# Swap by swap: a minibinder for a Treponema anti-anti-sigma factor

The target is the anti-anti-sigma regulatory factor (antagonist of anti-sigma factor) from Treponema.

Target sequence: MKEIAFGELGLAAKKEKKSNIIKWTETAGIESAGKLKVELQKAIDENPLVFIDLSELEDIDLTGIQLILAAKKEADAQKKKILLKSGIPPAILEYVGACGVSFEDLIDKTESKSEESKNA

Starting binder: SPSPRRALDRVDPRLGGLDRYLIRLIAQGIISPEQKRKILKKVLDAIFDGEIETEEQAIRFIERLIA

Structure prediction before any mutation:
Amino acid sequence: MKEIAFGELGLAAKKEKKSNIIKWTETAGIESAGKLKVELQKAIDENPLVFIDLSELEDIDLTGIQLILAAKKEADAQKKKILLKSGIPPAILEYVGACGVSFEDLIDKTESKSEESKNA
Amino acid sequence: SPSPRRALDRVDPRLGGLDRYLIRLIAQGIISPEQKRKILKKVLDAIFDGEIETEEQAIRFIERLIA
Repeated sequence: MKEIAFGELGLAAKKEKKSNIIKWTETAGIESAGKLKVELQKAIDENPLVFIDLSELEDIDLTGIQLILAAKKEADAQKKKILLKSGIPPAILEYVGACGVSFEDLIDKTESKSEESKNA
Repeated sequence: SPSPRRALDRVDPRLGGLDRYLIRLIAQGIISPEQKRKILKKVLDAIFDGEIETEEQAIRFIERLIA
């Protein structure tokens, strides 16, 4: 009996959230820290490239900032990549800057427009 | 071989209270808001360098920066 009953789980989870994209909503802080930490660690362990999407985040505190910085250090230690998706709300960036932190080096720049090729 | 601490395991939610502590120091006239920003940057760096692992260590680190 080698392979039985696994095909029946119905894991046709098409359109399931990608495990390498972590989207934060509402508040990223002290109350959600444990859950966010587990999600970040799992994504980094399982993927060579991870994205954090802050586009719908409403609020962040010093704990949320620590989680992002720690995720970057964890990815580096595993020789993996972690990036913030573009579109971070200005209020979030302002608070982060007020704490002496810059996320600029973490922001995904692959969505930039390509250089125009002029071939006449 | 040493068991490396994972960087995410160094996140201590209780260190979120440092913001309130530093706000108290501003209210007492001990530091300015600009100094708070510089202190927090140094504290965060020290946490991730492994120099600070507890709230007590963080407070002592801050006290040395102010003195």

All structures and binding changes here are computed predictions, not lab measurements.

## Round 1: D9M and G17H

Predicted affinity improves over the starting design, and this variant becomes the current lead. In the binder's opening loop, D9 forms a salt bridge with target K37, while M9 rests against target Q41 instead. In the first helix, H17 reaches target I30, where glycine had no steady contact. Added packing may outweigh the lost charge pair, though neither swap can claim the credit alone.

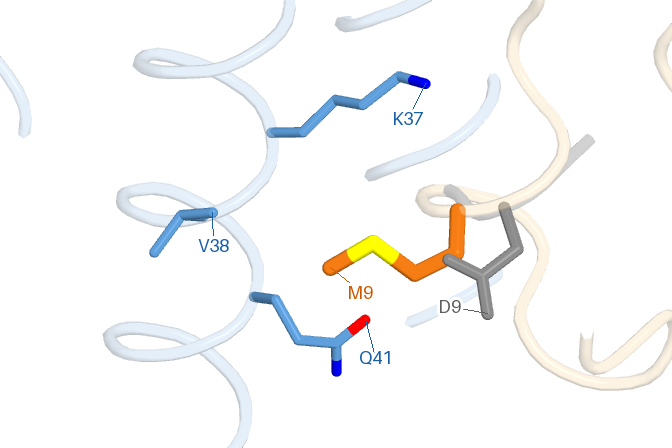
D9M beside target K37, V38 and Q41, with the old side chain in gray, the new one in orange and target residues in blue. Dashes in these pictures mark polar contacts in a single prediction; some don't hold up in repeat predictions, and the text doesn't count them.

## Round 2: L8K and I47Q

This pair sharply lowers predicted affinity. In the current lead, L8 sits in a pocket formed by target L40, Q41, A70, A71 and E74, and binder I47, in the second helix, leans on target Q66. The variant cannot be placed reliably on the target. Burying a charge in that partly greasy pocket is a plausible cause, but I47Q may contribute.

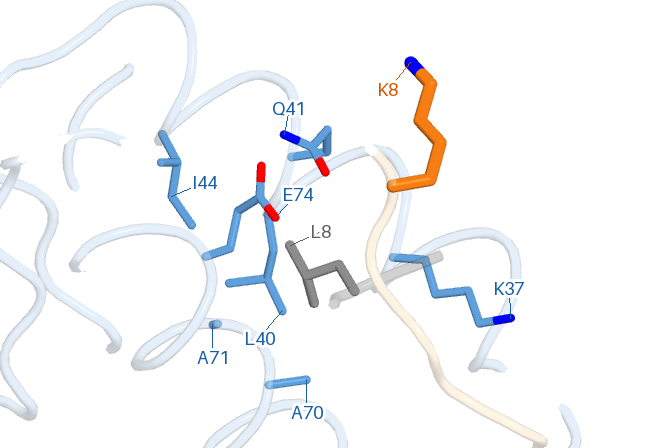
L8K laid onto the earlier design's pose, among target L40, Q41, A70, A71 and E74.

## Round 3: R37L

With R37L in place, modelled engagement of the target is far worse than for the current lead. From the binder's second helix, R37 lies against target A98 and G100 and hydrogen-bonds to the backbone of target G97. With leucine, no convincing binding mode emerges. This spot probably suits arginine's long reach and polar tip, both of which leucine lacks.

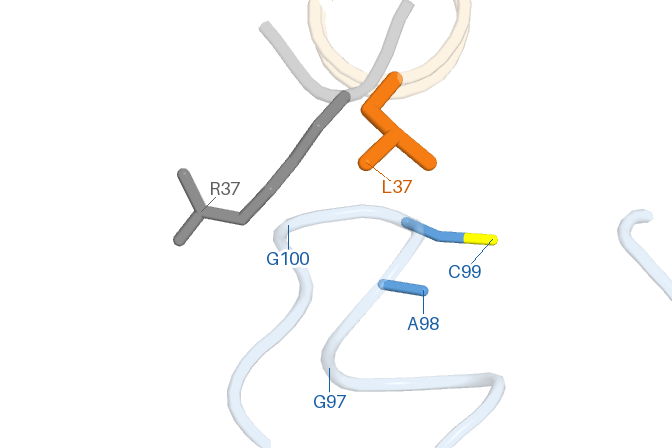
R37L next to target G97, A98, C99 and G100.

## Round 4: R6N and V11Y

With these loop swaps, the binder is predicted to fall far short of the current lead. Binder R6 only grazes the target, but V11 nestles against target K37, Q66 and L67 and makes a backbone hydrogen bond to K37. The variant's placement is uncertain. Tyrosine may be too large for valine's space, although its effect cannot be separated from that of R6N.

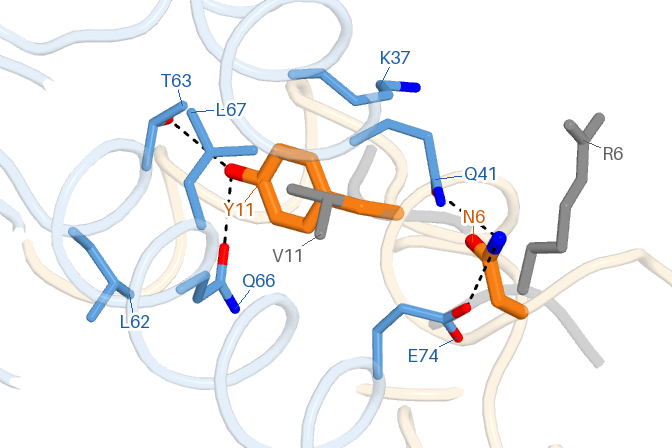
V11Y and R6N with target K37, Q41, Q66, L67 and E74.

## Round 5: A7S, L8F and L18Q

Under these swaps, computed binding is much worse. In the current lead, A7 touches target A70 and K73, binder L8 occupies its pocket, and binder L18 brushes target L62 from the first helix. The variant gives no dependable complex to inspect. Two positions turn polar while another grows, so the blame cannot be assigned to any one.

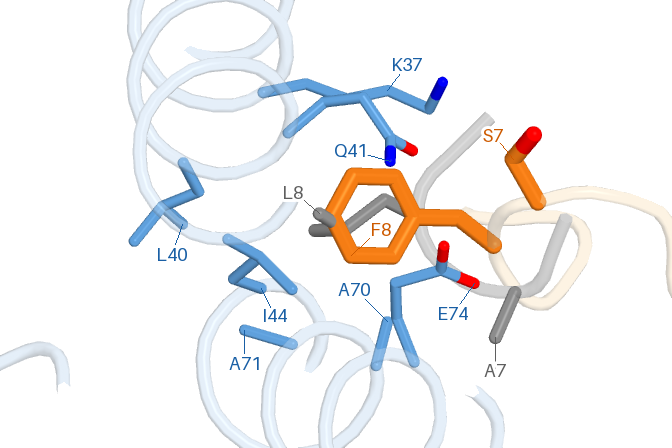
L8F and A7S near target L40, Q41, A70, A71 and E74.

## Round 6: D12N

Predicted affinity improves over the current lead, and D12N is carried forward. This loop residue hardly meets the target, skimming T63 as aspartate and Q66 as asparagine. Elsewhere, binder P13 gains contact with target I30 and binder K36 bonds to the backbone of target A98, while binder R37 and F48 lose hydrogen bonds. Because the two side chains are similar in size, removing the negative charge may be what helps.

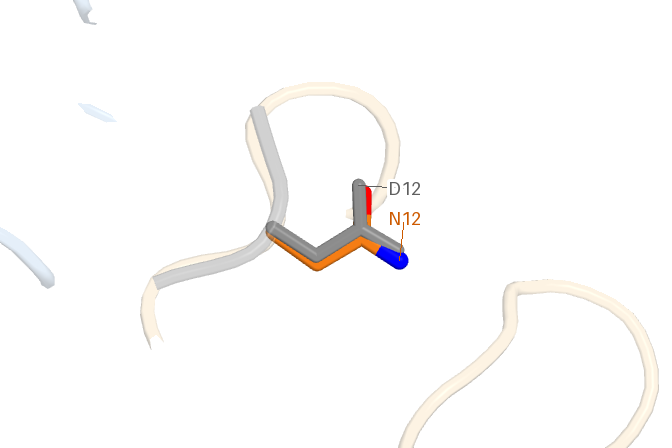
D12N on the binder, with no target residue close enough to be drawn.

## Round 7: L8E and L15H

Together these swaps cut predicted affinity steeply. Binder L8 is lodged beside target L40, A70 and A71, whereas binder L15, in the first helix, only skirts target L62 and Q66. The variant has no trustworthy docked position. Glutamate would bring a negative charge into the pocket, close to target E74. As in round 2, charge at position 8 looks costly, though again a second swap clouds the case.

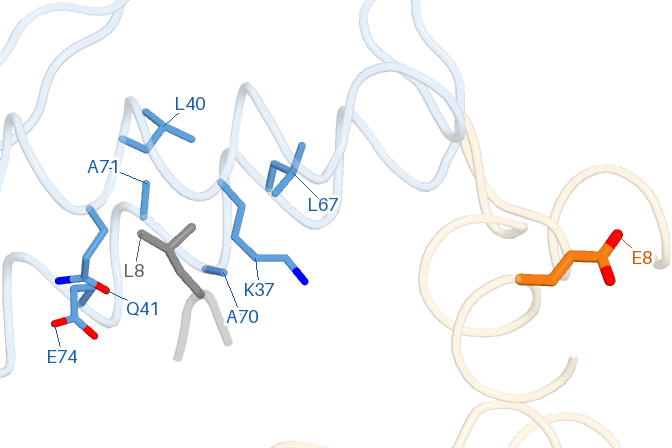
L8E laid onto the earlier design's pose, among target L40, Q41, A70, A71 and E74.

## Round 8: M9L and R37H

With this pair in place, the target is expected to be engaged far less well than by the current lead. There, binder M9 lies along target K37, and binder R37 covers target A98 and G100. The new contacts are too uncertain to read. Histidine lacks arginine's reach, which would fit round 3, but M9L could share the blame.

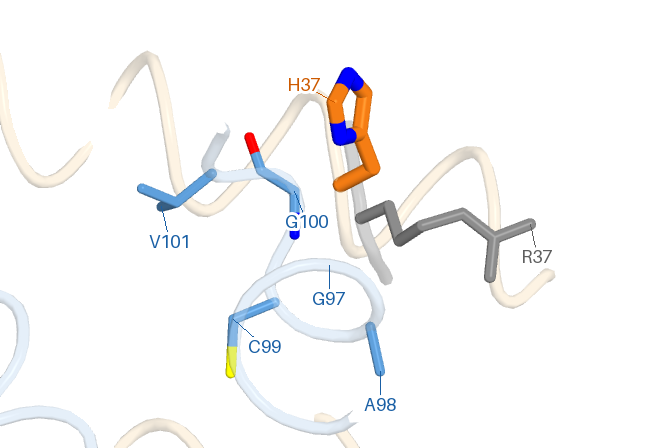
R37H beside target G97, A98, C99, G100 and V101.

## Round 9: L8F

With L8F alone, the binder is predicted to outperform the current lead, and takes its place. Phenylalanine keeps leucine's pocket partners, extends to target K37, I44 and L67, and adds a backbone hydrogen bond to K37. The ring appears to fill the pocket more completely, enough to offset binder A7 letting go of target E74.

The loss in round 5 therefore probably came from A7S, L18Q or the earlier sequence context. A useful swap can hide inside a losing combination.

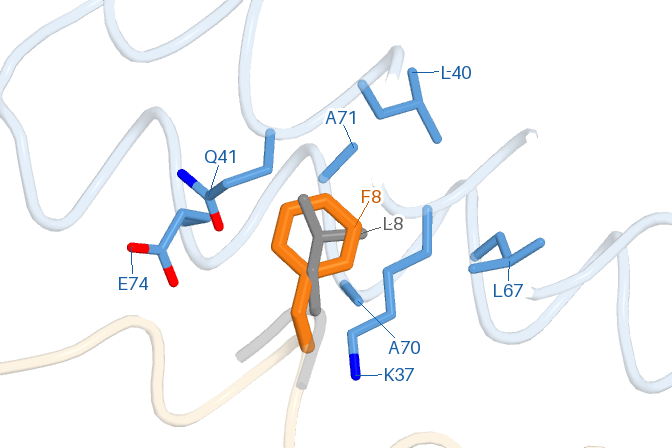
L8F among target K37, L40, Q41, L67, A70, A71 and E74.

## Round 10: R5K and F8L

Under these swaps, modelled binding is worse. Going back to leucine gives up target K37, I44, L67 and A71. In the same binder loop, R5 touches target Q41 and forms a salt bridge with target D45, while K5 holds no steady contact. The result agrees with round 9, though the lost salt bridge may also matter.

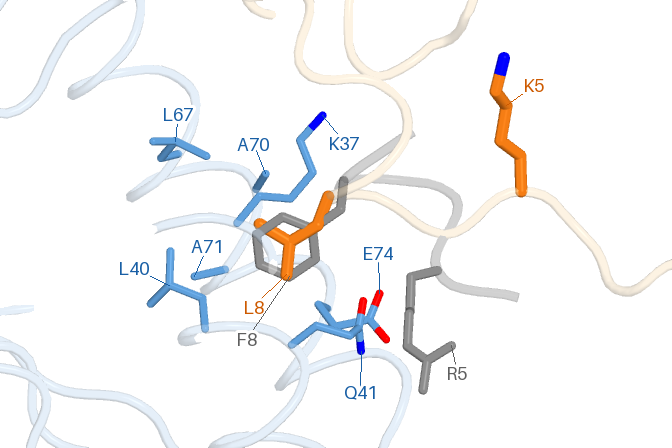
F8L and R5K with target K37, L40, Q41, L67, A71 and E74.

## Round 11: R14K and G16A

Predicted affinity rises above that of the current lead, so both first-helix swaps stay. K14 just reaches target I30, where arginine had no lasting contact. Binder G16 hovers near target D61, L62, T63 and Q66, while A16 settles onto D61. Alanine adds a methyl group and generally stabilizes helices better than glycine. Either effect could help, but the swap is not tested alone.

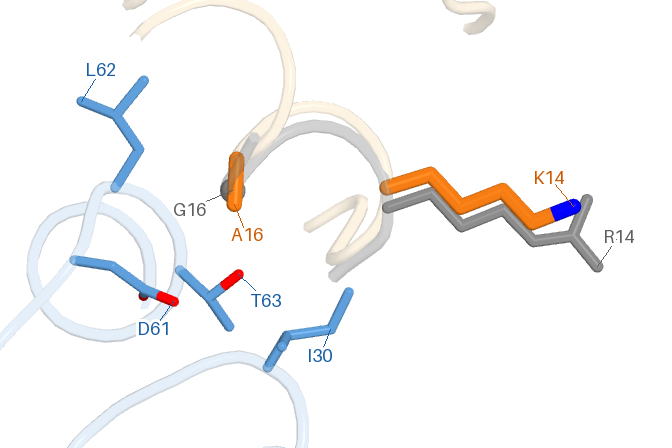
G16A and R14K near target I30, D61, L62 and T63.

## Round 12: L40V

This swap lowers predicted affinity. Binder L40, in the second helix, spans target L62 and C99, but valine touches only C99. The shorter side chain seems unable to bridge this hydrophobic patch, and valine is also less comfortable in a helix.

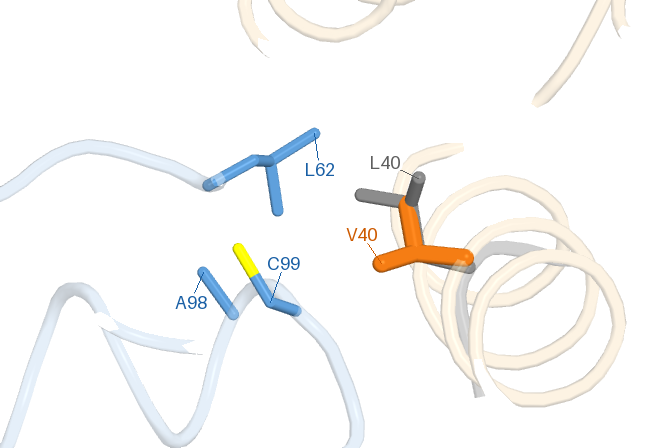
Binder swap L40V beside target L62, A98 and C99.

## Round 13: K41R, L44F and E55L

With these swaps in place, modelled engagement is better, and the variant becomes the current lead. In the second helix, binder L44 touches only target L69, whereas F44 spreads across I65, Q66, L69 and V101. Binder R41 sits against target G100, which lysine merely brushed. Position 55, in the third helix, has no steady target contact either way. The ring's broader packing is the likeliest explanation, but no variant isolates it.

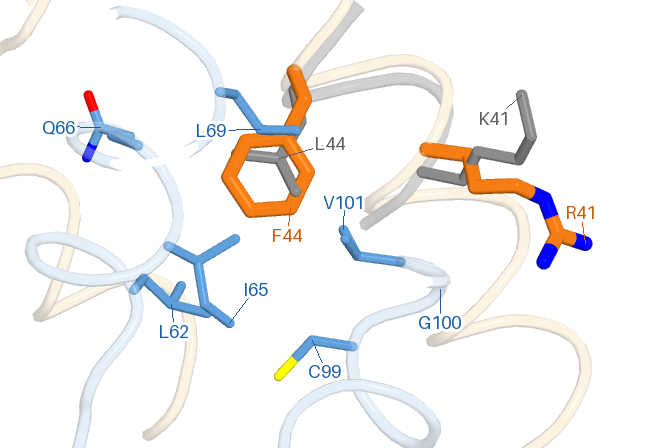
L44F and K41R with target I65, Q66, L69, G100 and V101.

## Round 14: N12D

With N12D, the binder is predicted to underperform the current lead by a wide margin. Both residues make a backbone hydrogen bond to target Q66, so the direct contact does not explain the drop. Further away, binder P13 loses its packing against target T63, and binder F48 parts from target Q66. Together with round 6, this suggests that the loop tolerates a negative charge here poorly.

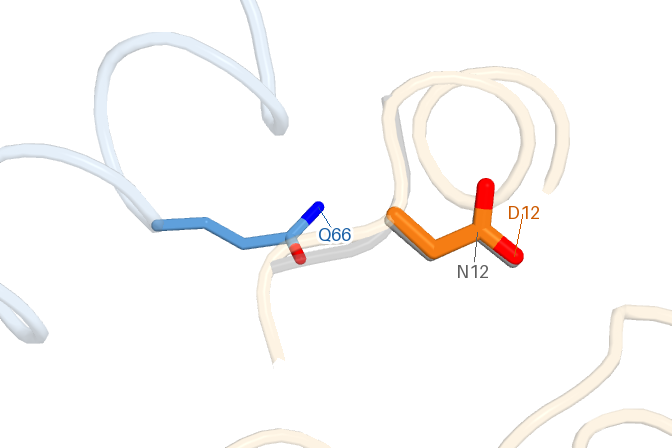
N12D beside target Q66.

## Round 15: L40I and F48S

Under this pair, computed binding is far worse. Binder I40 keeps leucine's contacts with target L62 and C99. Further along the second helix, F48 covers target Q66, L69, A70 and K73, and serine retains only K73. Uncovering that surface probably drives the loss, although isoleucine is not proven harmless.

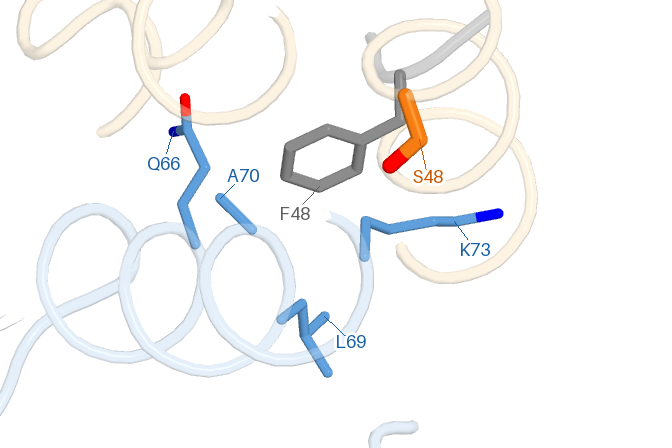
F48S facing target Q66, L69, A70 and K73.

## Round 16: P13L and F44A

These swaps greatly reduce predicted affinity. At the start of the binder's first helix, P13 fits against target I30, A33 and T63, with a backbone hydrogen bond to T63. Binder F44 covers the patch around target I65 and L69. With both replaced, no reliable complex is predicted. Leucine lacks proline's rigidity and alanine cannot fill a ring's space, so either could be responsible.

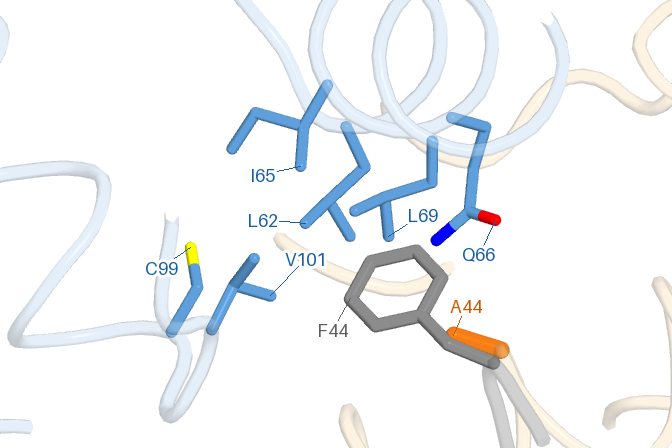
F44A among target L62, I65, Q66, L69, C99 and V101.

## The overall best design

The round 13 design finishes on top, with a confidently modelled interface and far better predicted binding than the start. It carries L8F, D9M, D12N, R14K, G16A, G17H, K41R, L44F and E55L.

Final binder: SPSPRRAFMRVNPKLAHLDRYLIRLIAQGIISPEQKRKILRKVFDAIFDGEIETLEQAIRFIERLIA

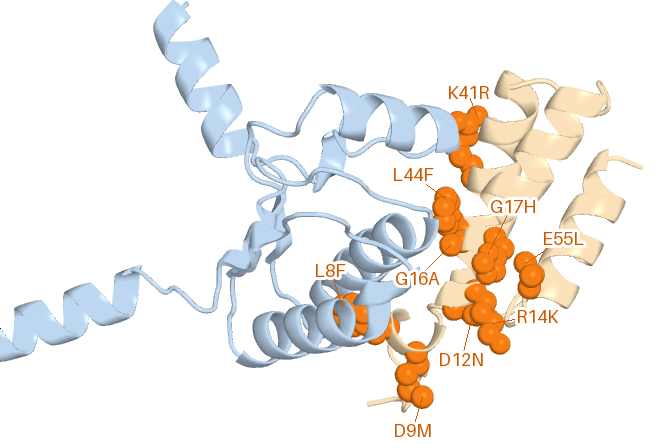
The whole final complex, with the target in pale blue, the binder in pale orange and side chains that differ from the start as orange spheres.

## What this target wants from a binder

The predictions favor hydrophobic anchors on both the binder's opening loop and its second helix. In the loop, phenylalanine at position 8 beats leucine in the pocket around target L40, I44, L67 and A71. Binder V11 and P13 add compact packing nearby and look worth keeping, though each was only changed alongside another swap. Position 12 does better as neutral asparagine than as aspartate.

Along the second helix, the favored pattern is arginine at 37 against target A98 and G100, leucine at 40 across target L62 and C99, and aromatic rings at 44 and 48 over target Q66 and L69.

The clearest things to avoid, each predicted from a single swap, are aspartate at binder position 12, leucine at 37 and valine at 40. Combined swaps also argue, less directly, against charge at 8, a bulky ring at 11 and small side chains at 44 or 48.